# Mutating a minibinder against a bacterial tRNA methyltransferase

The target is tRNA (guanine-N(7)-)-methyltransferase from Bacillus cereus. Its site combines a loop of aromatic, proline and basic residues with nearby helices and the N-terminus.

Target sequence: MRLRHKPYAMDRINEYSHFVIGNPEERAGNWKEVFGNEQPIHIEVGTGRGRFMYDMAKANPHINYIGIEKFTSVVVDALDKLIEEELPNLKLINKDAEDLTVFFAKGEIDRVYLNFSDPWPKKRHTKRRLTYKTFLRNYEEVLVEGGEIHFKTDNQGLFEYSLMSMAEYGMLLTYLSLDLHNSDFEGNIMTEYEEKFSSKGHRIYRVEAKYRTEPMQ

Starting minibinder, 66 residues: RLNDFLRDLLRRYGLDPADFGLDEDDDDDDDGFDSYYSVRKMLYNRYGDDDLLDEFEREFRRYRGF

This is the structural model for those sequences.
């Protein structure tokens, strides 16, 4: 079987530039103008097919959401959700998220979500993990002071690495679950991946971490 | 070896194994199952294609079962 390329994807993205922002680097510091309000802005890095961002935006109309997805073939599925039922508080970016400071001004973002990111299990690929220190630094730069990262995955090795990386960076862990779906956590909104693989018995790990507002003594 | 199988399968899909952490230089500390699960998750995350995933899992089972 060959991977199906979606030749229509780029044209469709360009047609719907009010949902998929084509020049996000020109919007840094001005995202509240793009949304037309002063509400908080939450982002997902690696939004995939967009179920999590869509469901979050629908459940929380007082929060603005931005989904960032590198792969054009995937972001078009997220766009199709917006085409079917529009949400004024959800925008998409089809770009590599390696350096978020290109798209967002200092302190412009109120929360970062990382859901089921690529695990990169080999040590030589550590720098590709979305919880590697250079990514944590970029998240800190664009986040409000004392801002939070919410991270979940089914990969134990990535989760263990990520806890250590956040701790070594000096972050404060404010929530932790090693079995989210059997915990007392309320209000979890599942990704498409999460629903599929938790139904197959995958255990879901979750952490909330915030940046410290004072230097560690 | 499992990594050679995974590389060949990804190439059949028109994909570059290096994008999945499977270029030739990556074999020296691989236990094989981590690579399988990592590739499966990357295929799902990047393409979201249940038919592709089903074929990937079917080809893996055939590789193991022959």
């Amino acid at each position: 079987m060959r991977l199906r390329h979606k030749p229509y994807a780029m044209d469709r993205i360009n047609e719907y530039s009010h949902f998929v922002i084509g020049n996000p680097e020109e919007r840094a510091g001005n995202w509240k103008e793009v949304f037309g309000n002063e509400q908080p802005i939450h982002i997902e890095v690696g939004t995939g097919r967009g179920r999590f961002m869509y469901d979050m935006a629908k459940a929380n109309p007082h929060i603005n959401y931005i989904g960032i997805e590198k792969f054009t073939s995937v972001v078009v599925d997220a766009l199709d959700k917006l085409i079917e039922e529009e949400l004024p508080n959800l925008k998409l970016i089809n770009k590599d998220a390696e350096d978020l400071t290109v798209f967002f001004a200092k302190g412009e973002i109120d929360r970062v979500y990382l859901n089921f990111s690529d695990p990169w299990p080999k040590k030589r690929h550590t720098k590709r993990r979305l919880t590697y220190k250079t990514f944590l630094r970029n998240y800190e730069e664009v986040l409000v002071e004392g801002g939070e990262i919410h991270f979940k995955t089914d990969n134990q090795g990535l989760f263990e690495y990520s806890l250590m990386s956040m701790a070594e960076y000096g972050m404060l862990l404010t929530y932790l679950s090693l079995d989210l779906h059997n915990s007392d956590f309320e209000g979890n909104i599942m990704t498409e991946y999460e629903e599929k693989f938790s139904s197959k018995g995958h255990r879901i790990y979750r952490v909330e971490a915030k940046y410290r507002t004072e230097p560690m003594q | 070896r499992l990594n050679d199988f995974l590389r060949d399968l990804l190439r059949r899909y028109g994909l570059d194994p290096a994008d999945f952490g499977l270029d030739e230089d990556d074999d020296d500390d691989d236990d094989g199952f981590d690579s399988y699960y990592s590739v499966r998750k990357m295929l799902y995350n990047r393409y979201g294609d249940d038919d592709l995933l089903d074929e990937f899992e079917r080809e893996f089972r055939r590789y193991r079962g022959f």

At the start, the binder's helix 2 lies against target F116, D118, W120, P121 and Y193, while an acidic binder loop meets target K122 and R124. Structures and outcomes are computed rather than measured, with each effect resting on a prediction model's scoring of the interface. Each step is made from, and compared with, the best design so far.

## Step 1: Y44Q and E55M

With Y44Q and E55M, predicted affinity decreases, and neither is kept. Binder Y44 hydrogen-bonds to target R49 and rests against R49, Y193, K196 and F197, whereas glutamine retains only Y193. Binder M55 still touches target M1 but lacks the glutamate's hydrogen bond to its backbone. Losing the broad aromatic ring is a plausible cost, though the two mutations are not separated.

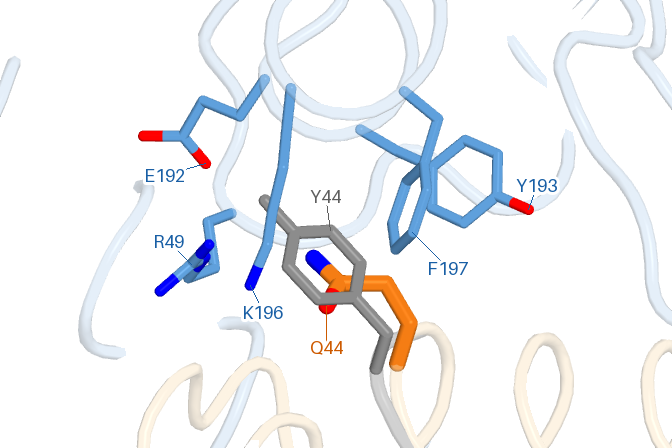
Y44Q near target R49, Y193, K196 and F197, with the old side chain gray, the new one orange and target residues blue. Dashes in these pictures mark polar contacts in a single prediction; a bond that most other predictions lack is treated as absent in the text.

## Step 2: D26Y

D26Y leaves predicted affinity about the same and is not adopted. The aspartate touches target K122 and forms a salt bridge with R124. Tyrosine stays against R124 and hydrogen-bonds to it through the binder backbone, which may offset the lost charge pair.

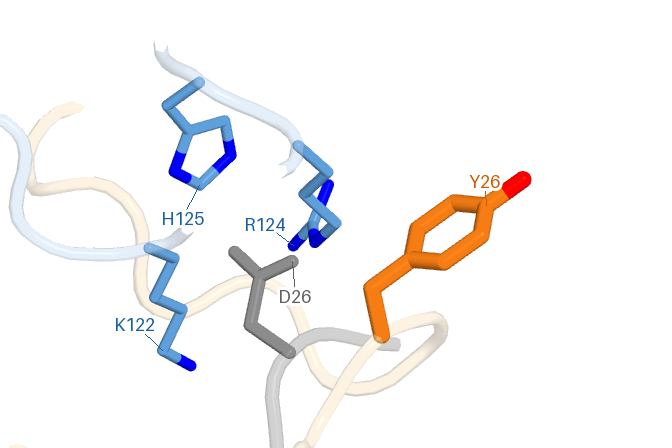
D26Y beside target K122, R124 and H125.

## Step 3: G21A and L53D

The design with G21A and L53D is a poorer predicted binder and is dropped. Both original residues only graze the target, while A21 meets target W120 and D53 forms a salt bridge with target K196. However, the pose shifts, separating binder S38 from target P121 and binder K41 from target F116. The disturbance to helix 2 may outweigh the new contacts.

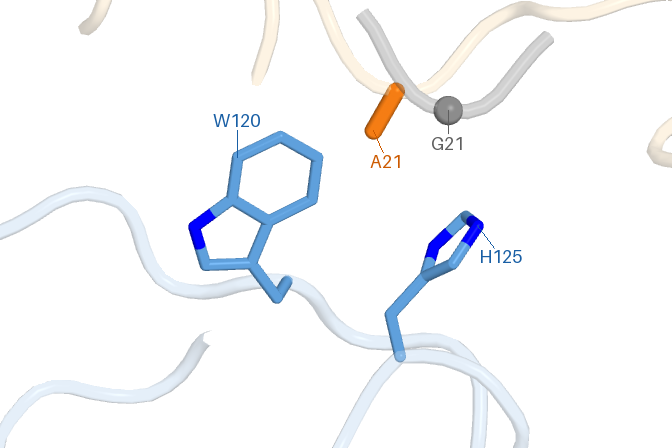
G21A near target W120 and H125.

## Step 4: S38Y and G48Y

S38Y with G48Y is strongly disfavored by the calculation, so the starting design stands. Beforehand, binder S38 sits against target P121, and binder G48 just brushes target R49. The mutant cannot be placed reliably, leaving no new contacts to interpret. A bulky ring could crowd the proline, or the binder loop could need glycine's flexibility.

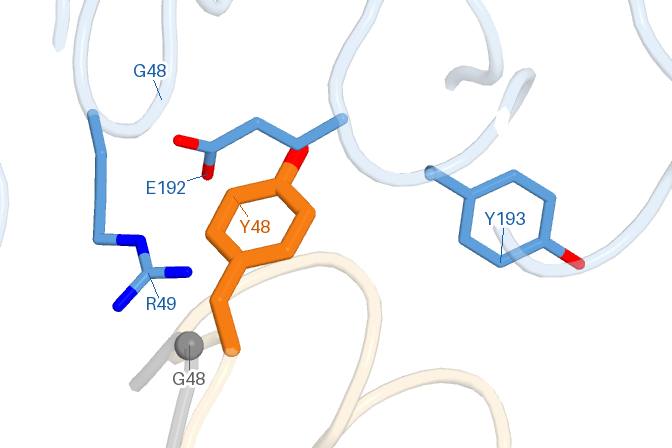
Binder mutation G48Y with target G48, R49, E192 and Y193.

## Step 5: K41N

K41N increases predicted affinity and gives the best design so far. This helix 2 lysine lies against target F116 and Y193, hydrogen-bonds to T153 and pairs with the charge of D154. Asparagine instead touches target P119 and hydrogen-bonds to D154 and Y193. Binder D29 and D31 also gain backbone-to-backbone hydrogen bonds with target K123 and P121, respectively. A shorter polar side chain may let the binder settle along the target loop, even at the price of a salt bridge.

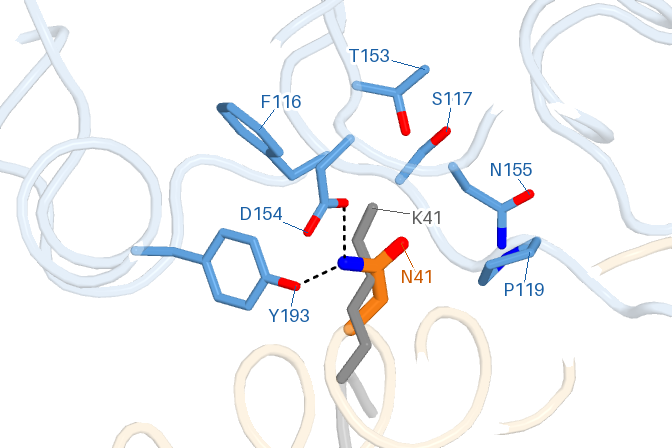
K41N among target F116, P119, T153, D154 and Y193.

## Step 6: N41T

N41T comes out slightly ahead in the prediction and is carried forward. Threonine keeps the contact with target P119 and the hydrogen bond to Y193, gives up the bond to D154, and adds contact with F116. Its methyl and hydroxyl groups seem well matched to this partly nonpolar, partly polar spot.

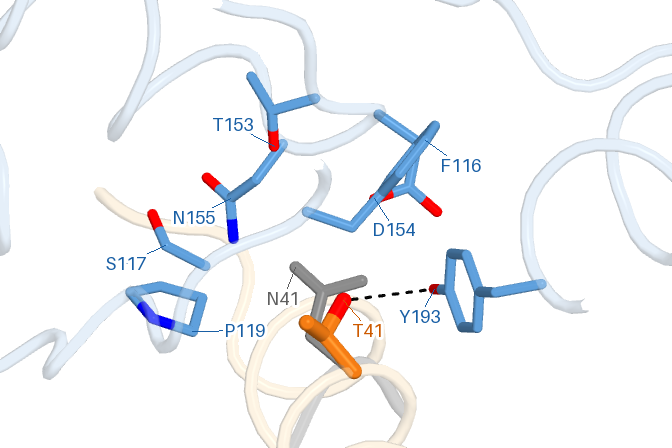
N41T among target F116, P119, D154 and Y193.

## Step 7: D30V

D30V is about level by the score and is set aside. The binder's loop aspartate forms a salt bridge with target K122, whereas valine only skims P121, K122 and K123. A new salt bridge from binder D31 to target K123 may compensate.

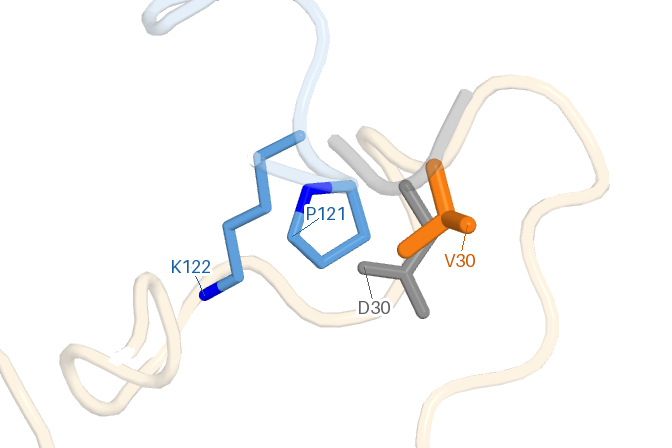
D30V beside target P121 and K122.

## Step 8: E57M

Predicted affinity hardly moves with E57M, so E57 stays. Both side chains reach from the binder's helix 3 to target F197. Methionine is more hydrophobic, but finds no additional partner.

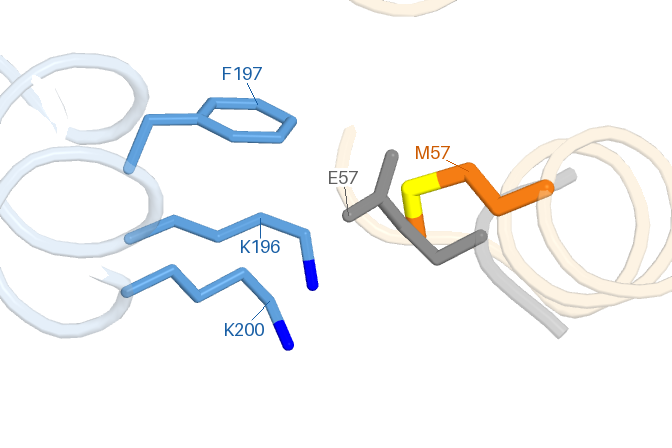
E57M near target K196, F197 and K200.

## Step 9: D29L

D29L is neither favored nor disfavored by the calculation and is not kept. Leucine loses the aspartate's hydrogen bond to the backbone of target R124 but preserves the main-chain pairing with K123. That bond needs no particular side chain, which may explain the tolerance.

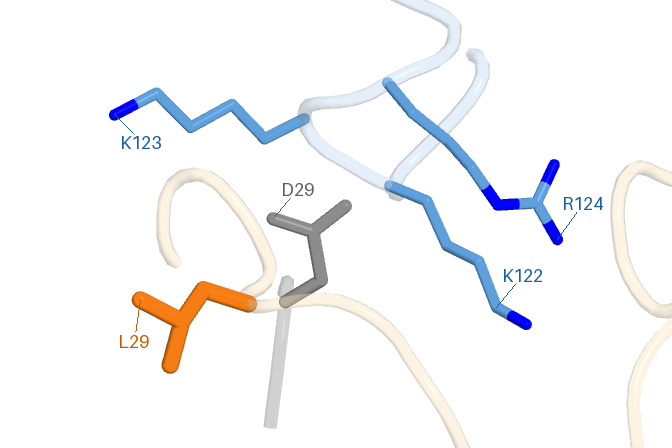
D29L alongside target K122, K123 and R124.

## Step 10: L52M

L52M yields a comparable predicted binder, and the leucine remains. Either residue in helix 3 rests against target M1 and L3, as expected for an exchange of similarly sized nonpolar side chains.

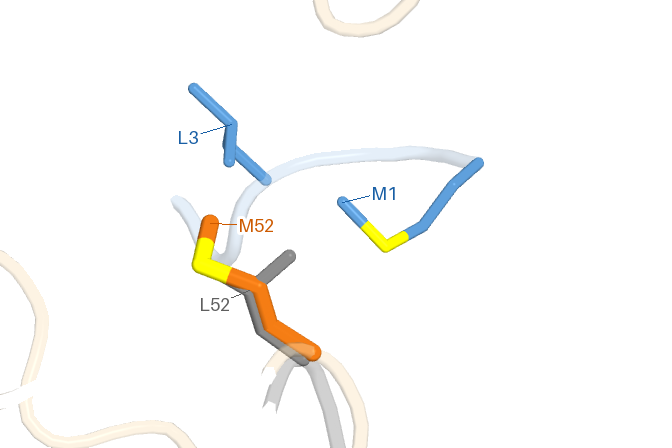
L52M beside target M1 and L3.

## Step 11: S38A

S38A comes out roughly even in the prediction and is not taken forward. Alanine still fits against target P119 and P121 but cannot make serine's hydrogen bond to N155. Small size may matter more here than the hydroxyl, a reading consistent with the tyrosine pair in step 4.

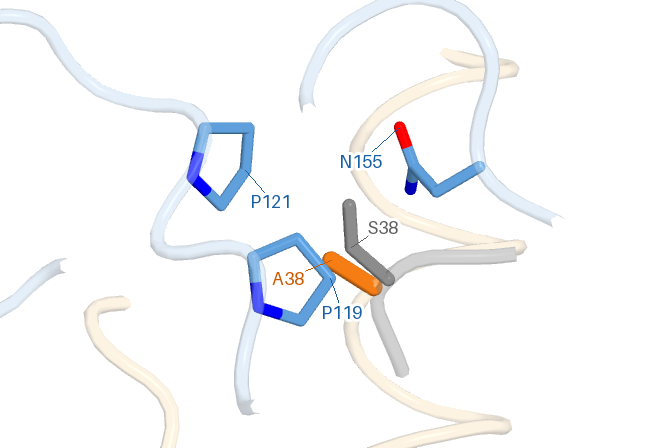
S38A with target P119, P121 and N155.

## Step 12: D28E and Y44W

Together, D28E and Y44W leave predicted affinity essentially unchanged, and neither is retained. Binder position 28 has no lasting contact with either acid in place. At position 44, tryptophan covers the same target residues as tyrosine, R49, E192 and Y193, without the hydrogen bond to R49. Alongside step 1, this suggests that an aromatic surface is useful, although both comparisons include a second mutation.

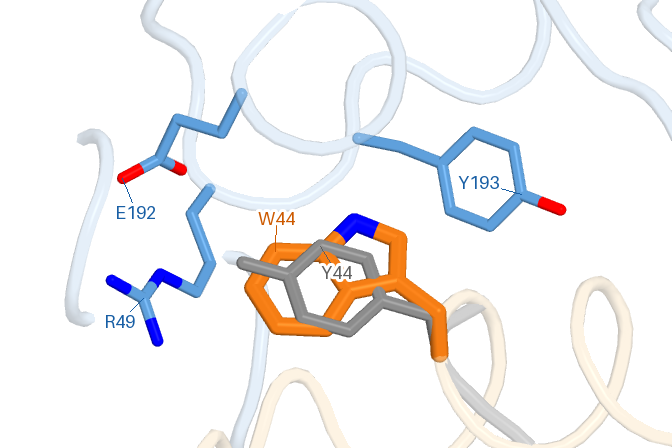
Y44W near target R49, E192 and Y193.

## Step 13: T41M

T41M is inferior by the score, so threonine stays. Methionine touches target F116, P119 and Y193, but the hydrogen bond to Y193 disappears, as do binder D29's bonds to the target backbone. Lysine and methionine are both long and lack the Y193 bond, while asparagine and threonine are short and make it. The position therefore appears to prefer a compact polar residue.

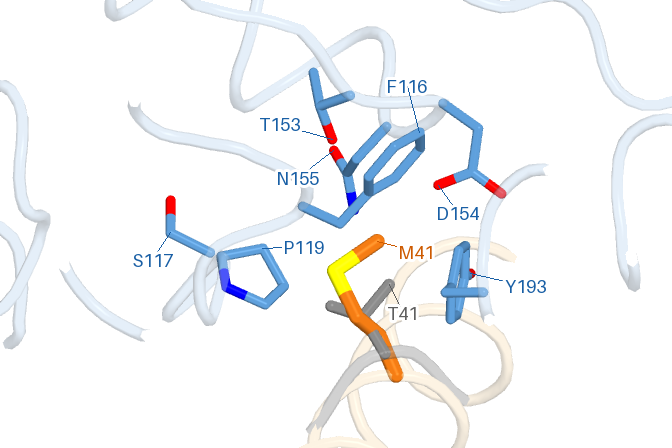
T41M among target F116, P119, D154 and Y193.

## Step 14: D30Q

D30Q makes no appreciable difference to predicted affinity and is left out. Like valine, glutamine gives up the salt bridge with target K122 and makes only glancing contact with that loop. Both replacements suggest that this charge pair is dispensable.

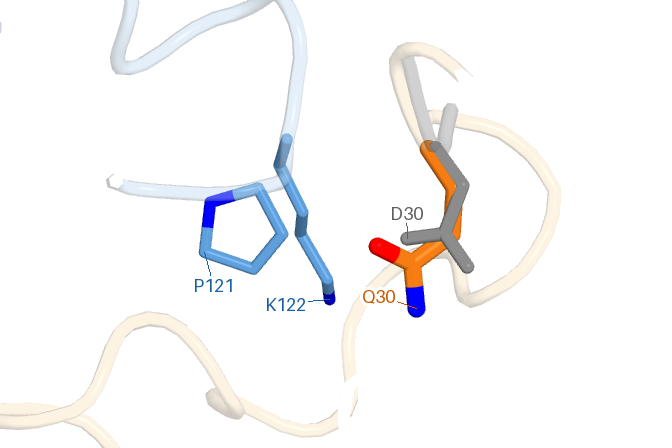
D30Q beside target P121 and K122.

## Step 15: N45Y and D50E

N45Y with D50E comes out behind in the prediction, and both are discarded. Binder N45 hydrogen-bonds to target D118 and the backbone of F116. Tyrosine trades those bonds for packing against target G48, F116 and Y193. At binder position 50, the salt bridge moves from target R49 to K196, and binder Y44 also loses R49. The missing asparagine bonds are a likely cost, but either mutation could be responsible.

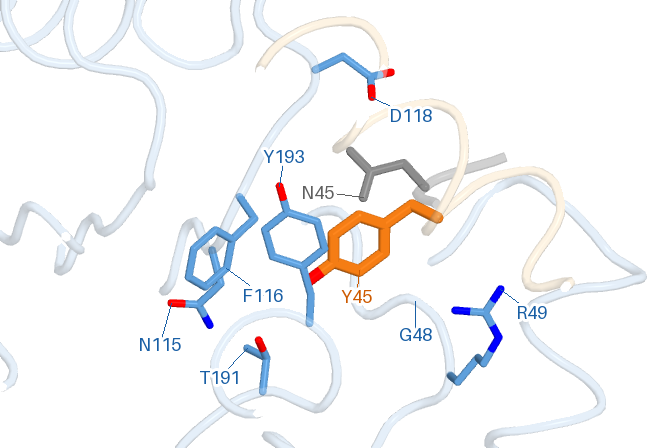
N45Y among target G48, F116, D118 and Y193.

## Step 16: S35M and Y37R

S35M and Y37R together make a better predicted binder, and both helix 2 mutations are kept. Binder S35 has no stable partner, whereas methionine reaches target P121. Binder R37 stays against target H202 without the tyrosine's hydrogen bond. Elsewhere, binder R40 loses its bonds to target D154 and Y193. Added nonpolar contact with the proline may help, but the contacts do not fully explain the gain, and neither mutation is tested alone.

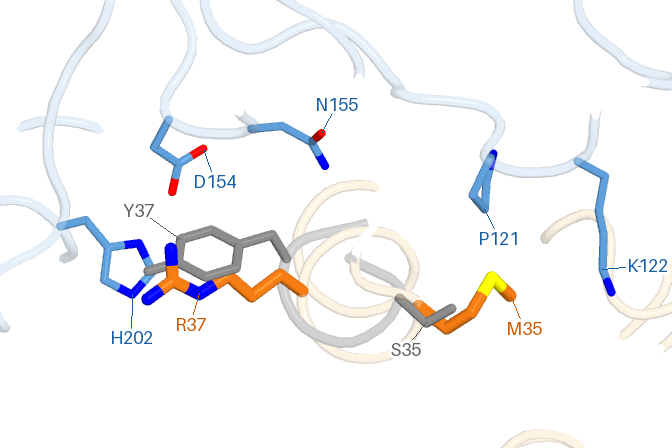
S35M and Y37R with target P121, N155 and H202.

## The resulting design

The best design overall comes from step 16 and carries S35M, Y37R and K41T relative to the start. It is far superior to the starting design by the score, and its interface is predicted with confidence.

Final sequence: RLNDFLRDLLRRYGLDPADFGLDEDDDDDDDGFDMYRSVRTMLYNRYGDDDLLDEFEREFRRYRGF

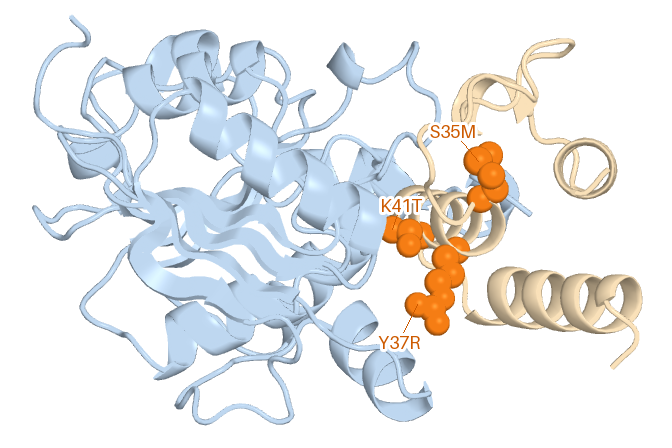
The whole final complex, with the target pale blue, the binder pale orange and side chains that differ from the start as orange spheres.

## What this target wants from a binder

The predictions favor a helix seated against target residues F116 to P121 and Y193. The clearest preference is at binder position 41, for a short polar side chain that touches target P119 and hydrogen-bonds to Y193, with threonine slightly ahead of asparagine. Serine and alanine both suit binder position 38, next to the target prolines. With less certainty, because the mutations come in pairs, the predictions favor an aromatic residue at 44, asparagine at 45, and methionine at 35 together with arginine at 37.

In the final model, binder F33 and M42 add nonpolar contact around target P119, and binder R46 pairs with target D118, though none of these positions is varied. The binder's acidic loop follows target P121 to R124 through backbone hydrogen bonds and salt bridges, and tolerates the loss of a single charge at 26, 29 or 30. Helix 3 offers acids to target R49, K196 and K200, and leucines to M1 and F197.

The calculation disfavors the long side chains of lysine and methionine at binder position 41. It also argues against Y44Q with E55M, G21A with L53D, N45Y with D50E and, most strongly, tyrosines at both 38 and 48.